# Reshaping a nanobody against the GTPase HflX

HflX is a bacterial GTPase that associates with the ribosome, and our target is a portion of the protein from Bacillales. The site is mostly helical. One stretch offers acidic and small side chains, while a neighboring one runs from a hydrophobic patch into an arginine-bearing loop.

Target sequence: MSREQAILVGCQLAGVDDERFRYSMEELASLVATANGEVVAELTQKREAPHPATYIGKGKTEELAAIVKQLEPDVVIFNSELSPSQARNLTKMLGEVKVIDRTQLILDIFARRARSKEGKLQVELAQLEYMLPRLSGQGEALSRLGGGIGTRGPGETKLETDRRHIRRRIDDIKAELVRIAEHRGRYRERRQKTKRFKWRSSAIQTPANQRFSIG

Starting nanobody: QVQLQESGGGLVQAGGSLRLSCTTSGLISRIYELSWFRQAPGEEREFVGAILWDLPVTDYADSVKGRFTISRDNAKNTFYLQMNSLKTEDTAVYYCAAAAAGGRKNLGPSLYWGQGTQVTVSS

Computed backbone of the complex, before any changes:
Amino acid sequence: MSREQAILVGCQLAGVDDERFRYSMEELASLVATANGEVVAELTQKREAPHPATYIGKGKTEELAAIVKQLEPDVVIFNSELSPSQARNLTKMLGEVKVIDRTQLILDIFARRARSKEGKLQVELAQLEYMLPRLSGQGEALSRLGGGIGTRGPGETKLETDRRHIRRRIDDIKAELVRIAEHRGRYRERRQKTKRFKWRSSAIQTPANQRFSIG
Amino acid sequence: QVQLQESGGGLVQAGGSLRLSCTTSGLISRIYELSWFRQAPGEEREFVGAILWDLPVTDYADSVKGRFTISRDNAKNTFYLQMNSLKTEDTAVYYCAAAAAGGRKNLGPSLYWGQGTQVTVSS
């Protein structure tokens, strides 16, 4: 399977020197590689502050749209948390391409490594709650919730592409997390009262992750 | 480079509680995930739990779920492992670890470890 192609976008704001900004963009590229993606272009701009509607300036957004049309990337990734309005506006202005920010990328990385059912549900919940206000108000951006970088969490499923289905899934996850917590509480309470432990396996498996295997 | 230092280990009776701390310093802006591991004598290091740096999203090993809680205090650059209902099998050296974004020279993520703190649970 070919790696997903990403365009990275960064805005160097007042107070951030060139070296710090360059390292931040390199860090974002590293996160893309961790998510098994390939960076095919980077677009940057210097600004005093983020543009409230588009994060980058409107002219730079048009330049980005042209690059997106030319390169046909799988995703455009912004090196900062986008506000809901910025994310919605950029999605509309960039057409059919998936738009995510740094937070969504980090959530995707965590989702791939979540080991427990509860952990997978928690990351899916975080992904959905972060994503929902950032989708268009008319549900059209929901059609982009397919697999891939930024949407790969343990709850990545055949979800329908409208806001009602996402809200229903959020409610279902919250209910399941409550149920899991209640079962754990009752189980621990019973073991405490008996003071007897049955034989238990002490084997605990850490999933393979090269970053945590240090000799 | 990121530095980590654990504290809070010690001796505790079974059923008791203990809170471990891990203070982060250095280039902490690169950190995106914090985790706890433990290693009992003669065993391999095992995962205990993890938390995202900027979001309250956690994951725990089955052996500690419901008993252990990870939290953080961003003002102090410190994260914690609250251990309740401790058992003798929780006896181990506990390590904190940080996953940090790599740079162009290191394409994969960088992993930093603390020195470890001993937790001993007596019956």

All structures and outcomes here are a structural model's predictions, unverified by experiment. Residues are numbered sequentially along each chain, without an antibody numbering scheme. Each round makes replacements in the parent sequence, the best design up to that point.

## CDR3 and its neighbors along the target's helices

Round 1 changes the nanobody's Pro109 to Glu, in CDR3, and our model estimates that this greatly boosts binding. Proline only rests against target Thr34. Glutamate keeps that contact, adds a backbone hydrogen bond to it and forms a salt bridge with target Arg113, a plausible source of the gain. The nanobody also resettles, bringing its Leu107 against target Ala29 and Ser30. Glu109 joins the parent sequence.

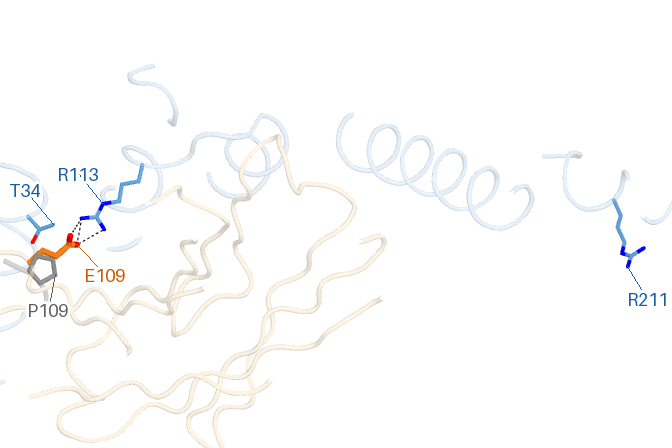
Pro109 to Glu near target Thr34 and Arg113, with the old side chain gray, the new one orange and target residues blue. In every panel, a dashed line is a polar contact in that particular model; the text counts only contacts that most of the models share.

In round 2, Arg104 to Pro and Leu107 to Gly, both in CDR3, make predicted binding weaker. Proline gives up arginine's salt bridge with target Glu26, and glycine has no side chain to cover target Ala29, Ser30 and Ala33. Either loss could be responsible, and neither replacement is kept.

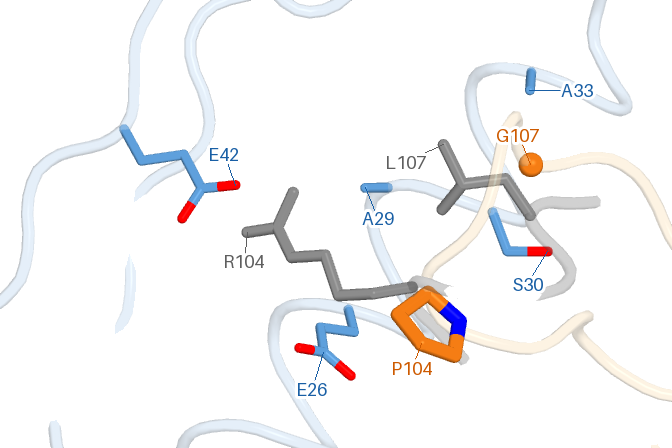
Arg104 to Pro and Leu107 to Gly, with target Glu26, Ala29, Ser30 and Ala33.

Round 3 tries Arg104 to Asn alone, and the variant behaves as a compromised binder in the model. Short, neutral asparagine only brushes target Glu26, and the nanobody's Leu107 slips off target Ala29 and Ser30. Arginine's reach and charge seem useful here, and it stays.

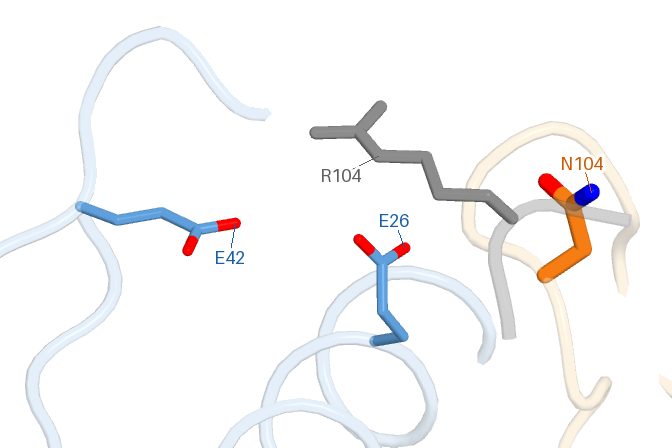
Arg104 to Asn, with target Glu26 and Glu42.

Round 4 pairs Thr58 to Ala in CDR2 with Leu107 to Arg in CDR3, and this nanobody shows a predicted gain in affinity over the parent sequence. Alanine loses threonine's side-chain hydrogen bond to target Gln122. Arginine covers target Ala29, Ser30 and Ala33 as leucine did, presumably with its hydrocarbon stem. The pose shifts, but the contacts don't explain the gain. Both replacements carry forward.

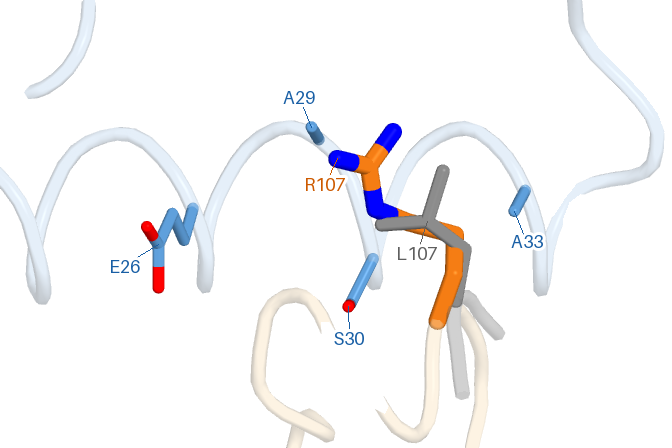
Leu107 to Arg, with target Glu26, Ala29, Ser30 and Ala33.

Round 5 takes CDR3's Asn106 to Arg, which the model estimates diminishes binding. Both side chains merely graze target Ser30, so the cause is unclear, although the nanobody does move. Asn106 stays.

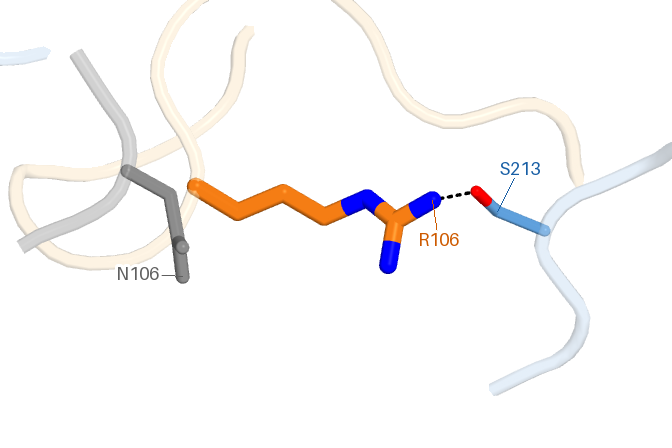
Asn106 to Arg, with target Ser213.

In round 6, Ala99 to Lys and Ser110 to Val, both in CDR3, leave predicted binding about the same. Lysine puts a positive charge near target Arg113, whose salt bridge with the nanobody's Glu33 disappears, surprisingly at no clear net cost. Position 110 has no lasting contact either way. The parent sequence is unchanged.

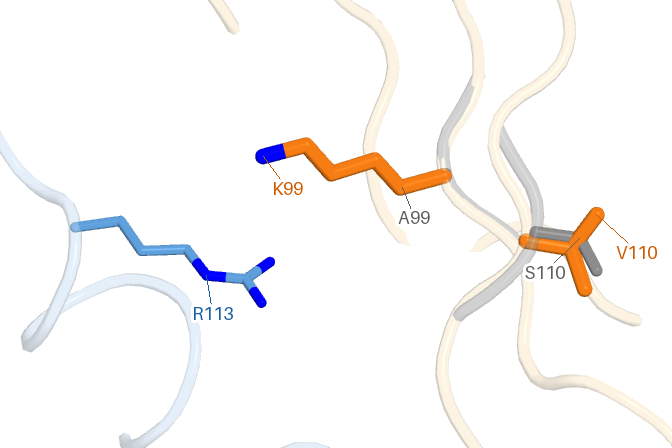
Ala99 to Lys and Ser110 to Val near target Arg113, with the old binder overlaid on the new pose.

Round 7 combines Arg30 to Lys in CDR1 with Glu109 to Asp, and the variant is modelled as a severely compromised binder. Lysine trades a salt bridge with target Glu27 for a hydrogen bond to target Tyr23. Aspartate still pairs with target Arg113 but leaves Thr34, and the nanobody's Arg107 and Gly108 lose hold of target Ser30. Both replacements preserve charge, so reach and shape probably matter too. Neither is kept.

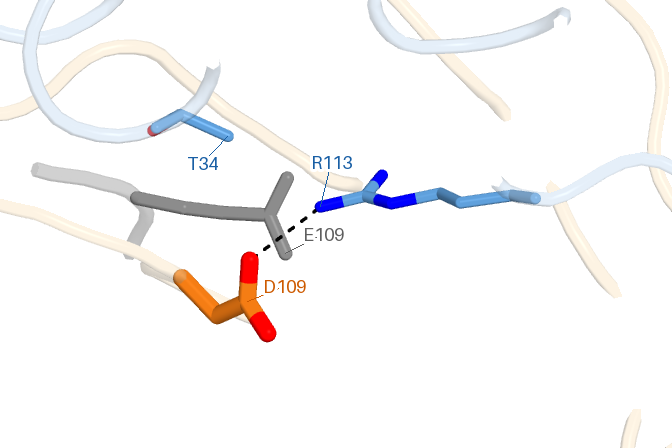
Glu109 to Asp, with target Thr34 and Arg113.

With Ala101 to His and Arg104 to His in CDR3, round 8 shows a large predicted loss of affinity. His101 touches target Ser30 as well as alanine's partners, Glu27 and Leu31, while His104 meets target Glu26 without a salt bridge. The nanobody's Arg107 and Gly108 again part from Ser30. Crowding, lost charge or both may be to blame, and the pair is dropped.

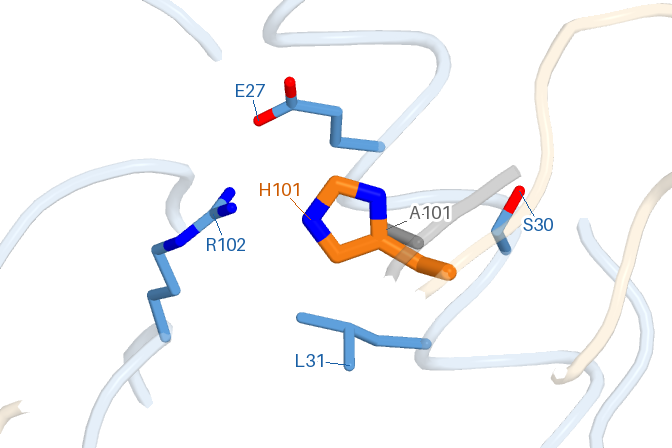
Ala101 to His, with target Glu27, Ser30 and Leu31.

## CDR2, CDR3 and the margins of the site

Round 9 brings Trp53 to Arg in CDR2 together with Ser110 to Val, and our model estimates that they boost binding. Neither position holds a steady target contact before or after, so the effect may be indirect, through loop shape or the shifted pose. Val110 also appeared in round 6, but neither replacement has been tried alone. Both enter the parent sequence.

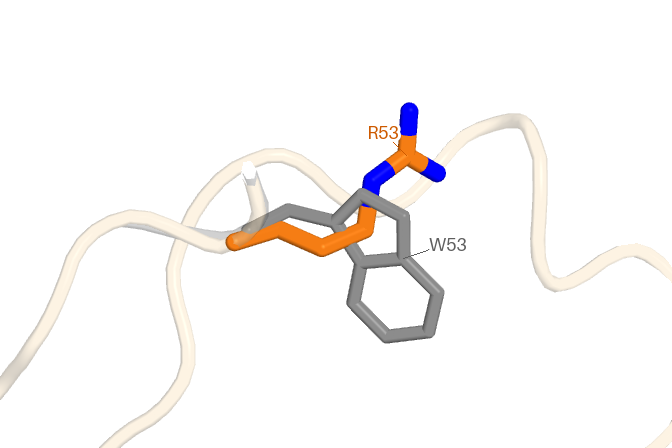
Trp53 to Arg, with no target residue near enough to draw.

In round 10, CDR2's Pro56 to Phe makes little difference to predicted binding. Proline skims target Gln122 and phenylalanine skims target Gln210, so the larger ring apparently finds no pocket to fill. Pro56 stays.

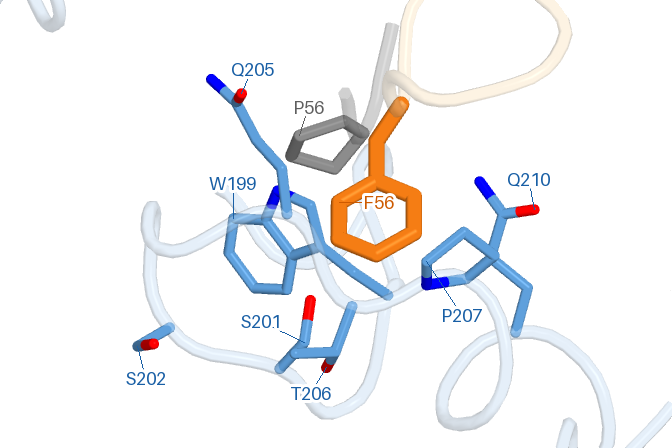
Pro56 to Phe, with target residues including Trp199, Pro207 and Gln210.

Round 11 tests Arg107 to Trp with Glu109 to Asp, a variant that behaves as a much poorer binder in the model. Rigid tryptophan makes only glancing contact with target Ala29, Ser30 and Ala33. Aspartate retains the Arg113 salt bridge and the backbone hydrogen bond to Thr34, but no longer packs against that target threonine. Round 7 also included Asp109, which makes the shorter acid a suspect without isolating it. Neither replacement is kept.

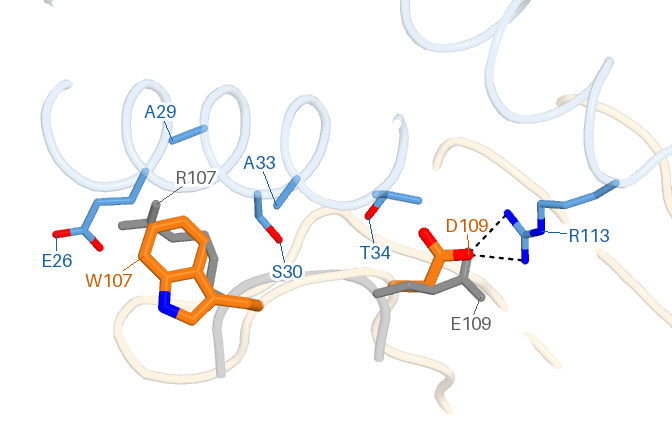
Arg107 to Trp and Glu109 to Asp, with target Ala29, Ser30, Ala33, Thr34 and Arg113.

## CDR1, CDR2 and the hydrophobic patch

Round 12 changes CDR2's Asp59 to Ser, and the nanobody shows a predicted loss of affinity. Aspartate nestles against the target loop, hydrogen bonding to the backbone of Arg115 and Ser116 and to the Ser116 side chain. Serine keeps only the Arg115 bond and its contact with target Phe110. A carboxylate probably suits this cluster of hydrogen-bond donors better than a lone hydroxyl, and Asp59 stays.

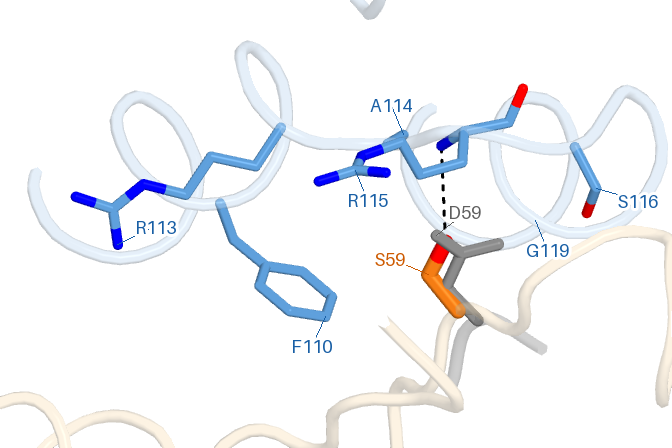
Asp59 to Ser, with target Phe110, Ala114, Arg115, Ser116 and Gly119.

Round 13 makes Arg30 to Tyr and Arg107 to Val, which our model estimates sharply diminish binding. In the parent sequence, Arg30 lies against target Glu27 and Arg107 against Ala29, Ser30 and Ala33. The variant cannot be placed reliably, so its contacts are unknown and the blame cannot be divided. Both arginines remain.

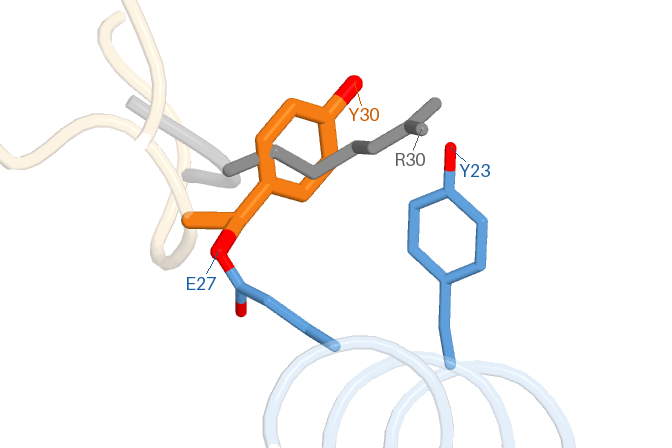
Arg30 to Tyr, with target Tyr23 and Glu27.

In round 14, CDR2's Leu52 to Glu makes predicted binding far weaker. Leucine sits on target Ile106 and Phe110, and with glutamate the model finds no convincing way to dock. Burying a charge against these greasy side chains is probably too costly. Leu52 stays.

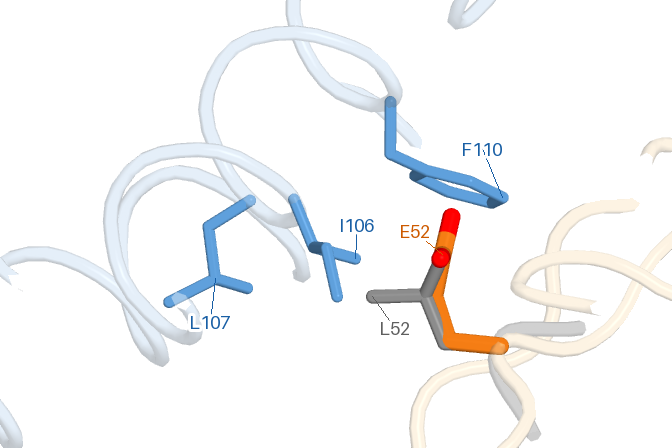
Leu52 to Glu, overlaid on the parent sequence's pose, with target Ile106, Leu107 and Phe110.

Round 15 combines Ala58 to Pro and Asp59 to Tyr, and the variant is predicted to be a badly compromised binder. Its pose is uncertain, so only the old contacts offer clues. Ala58 has a backbone hydrogen bond to target Gln122 that proline, lacking an amide hydrogen, might disrupt. Bulky tyrosine is unlikely to reproduce aspartate's bonds to the target loop. Both are discarded.

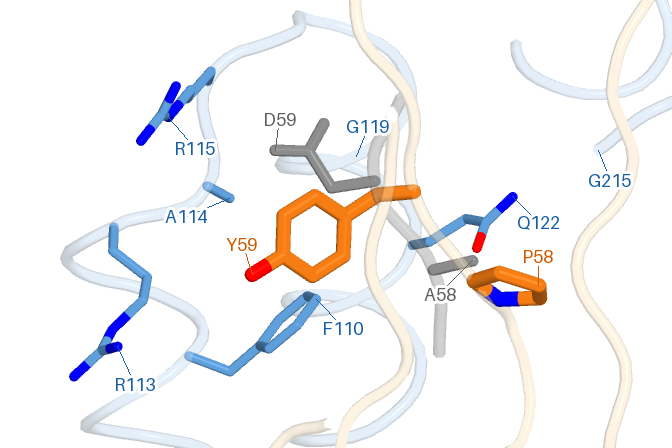
Ala58 to Pro and Asp59 to Tyr, overlaid on the parent sequence's pose, with target Phe110, Arg115 and Gln122.

## Around target Glu27 and Ser30

With CDR3's Gly108 to Asp, round 16 shows a steep predicted loss of affinity. Glycine's backbone hydrogen bonds to target Ser30, whereas aspartate makes no stable contact. The nanobody's Arg107 picks up a bond to Ser30, but its Glu109 loses the one to target Thr34. This close approach may need glycine's small size or flexibility, and Gly108 stays.

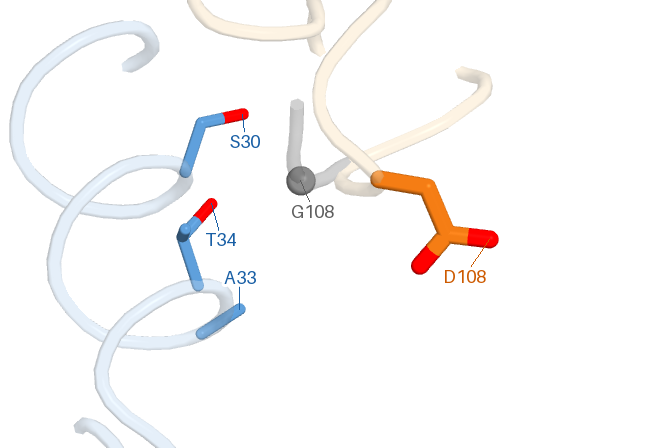
Gly108 to Asp, with target Ser30, Ala33 and Thr34.

Round 17 changes CDR1's Ser29 to Glu, which our model estimates leaves binding essentially unchanged. Either residue only grazes target Glu27, perhaps too loosely for like charges to matter. Ser29 stays.

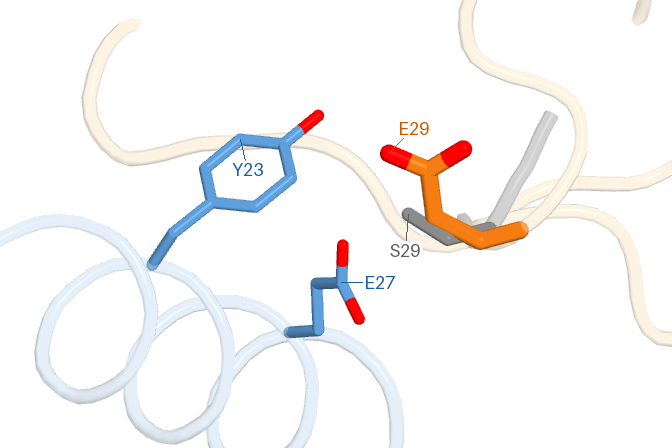
Ser29 to Glu, with target Tyr23 and Glu27.

## The whole interface

The best design comes from round 9 and carries Trp53 to Arg, Thr58 to Ala, Leu107 to Arg, Pro109 to Glu and Ser110 to Val. It is predicted to bind far better than the starting nanobody, with a confidently modelled interface.

Final sequence: QVQLQESGGGLVQAGGSLRLSCTTSGLISRIYELSWFRQAPGEEREFVGAILRDLPVADYADSVKGRFTISRDNAKNTFYLQMNSLKTEDTAVYYCAAAAAGGRKNRGEVLYWGQGTQVTVSS

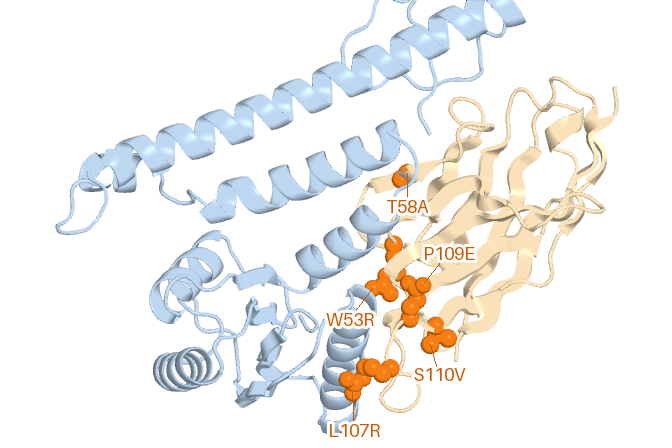
The final complex, with the target pale blue, the nanobody pale orange and side chains that differ from the start as orange spheres.

In CDR2, the predictions favor a hydrophobic side chain at 52 against target Ile106 and Phe110, and aspartate at 59 to hydrogen bond with the target's Arg115 and Ser116 loop.

In CDR3, they favor glutamate at 109, spanning target Thr34 and Arg113, and glycine at 108 beside target Ser30. With less certainty, they favor a long, flexible side chain at 107 over target Ala29 and Ala33. Arginine outperforms asparagine at 104, although its salt bridge with target Glu26 is not a steady feature of the final model. CDR1's Arg30, beside target Glu27, is worth keeping but was never changed alone.

The predictions argue against a negative charge at 52, serine at 59, aspartate at 108 and arginine at 106. Evidence from paired replacements also cautions against shortening Glu109 or adding bulk at 59 and 101. Peripheral positions 29 and 56 tolerate the replacements tried, with no predicted benefit.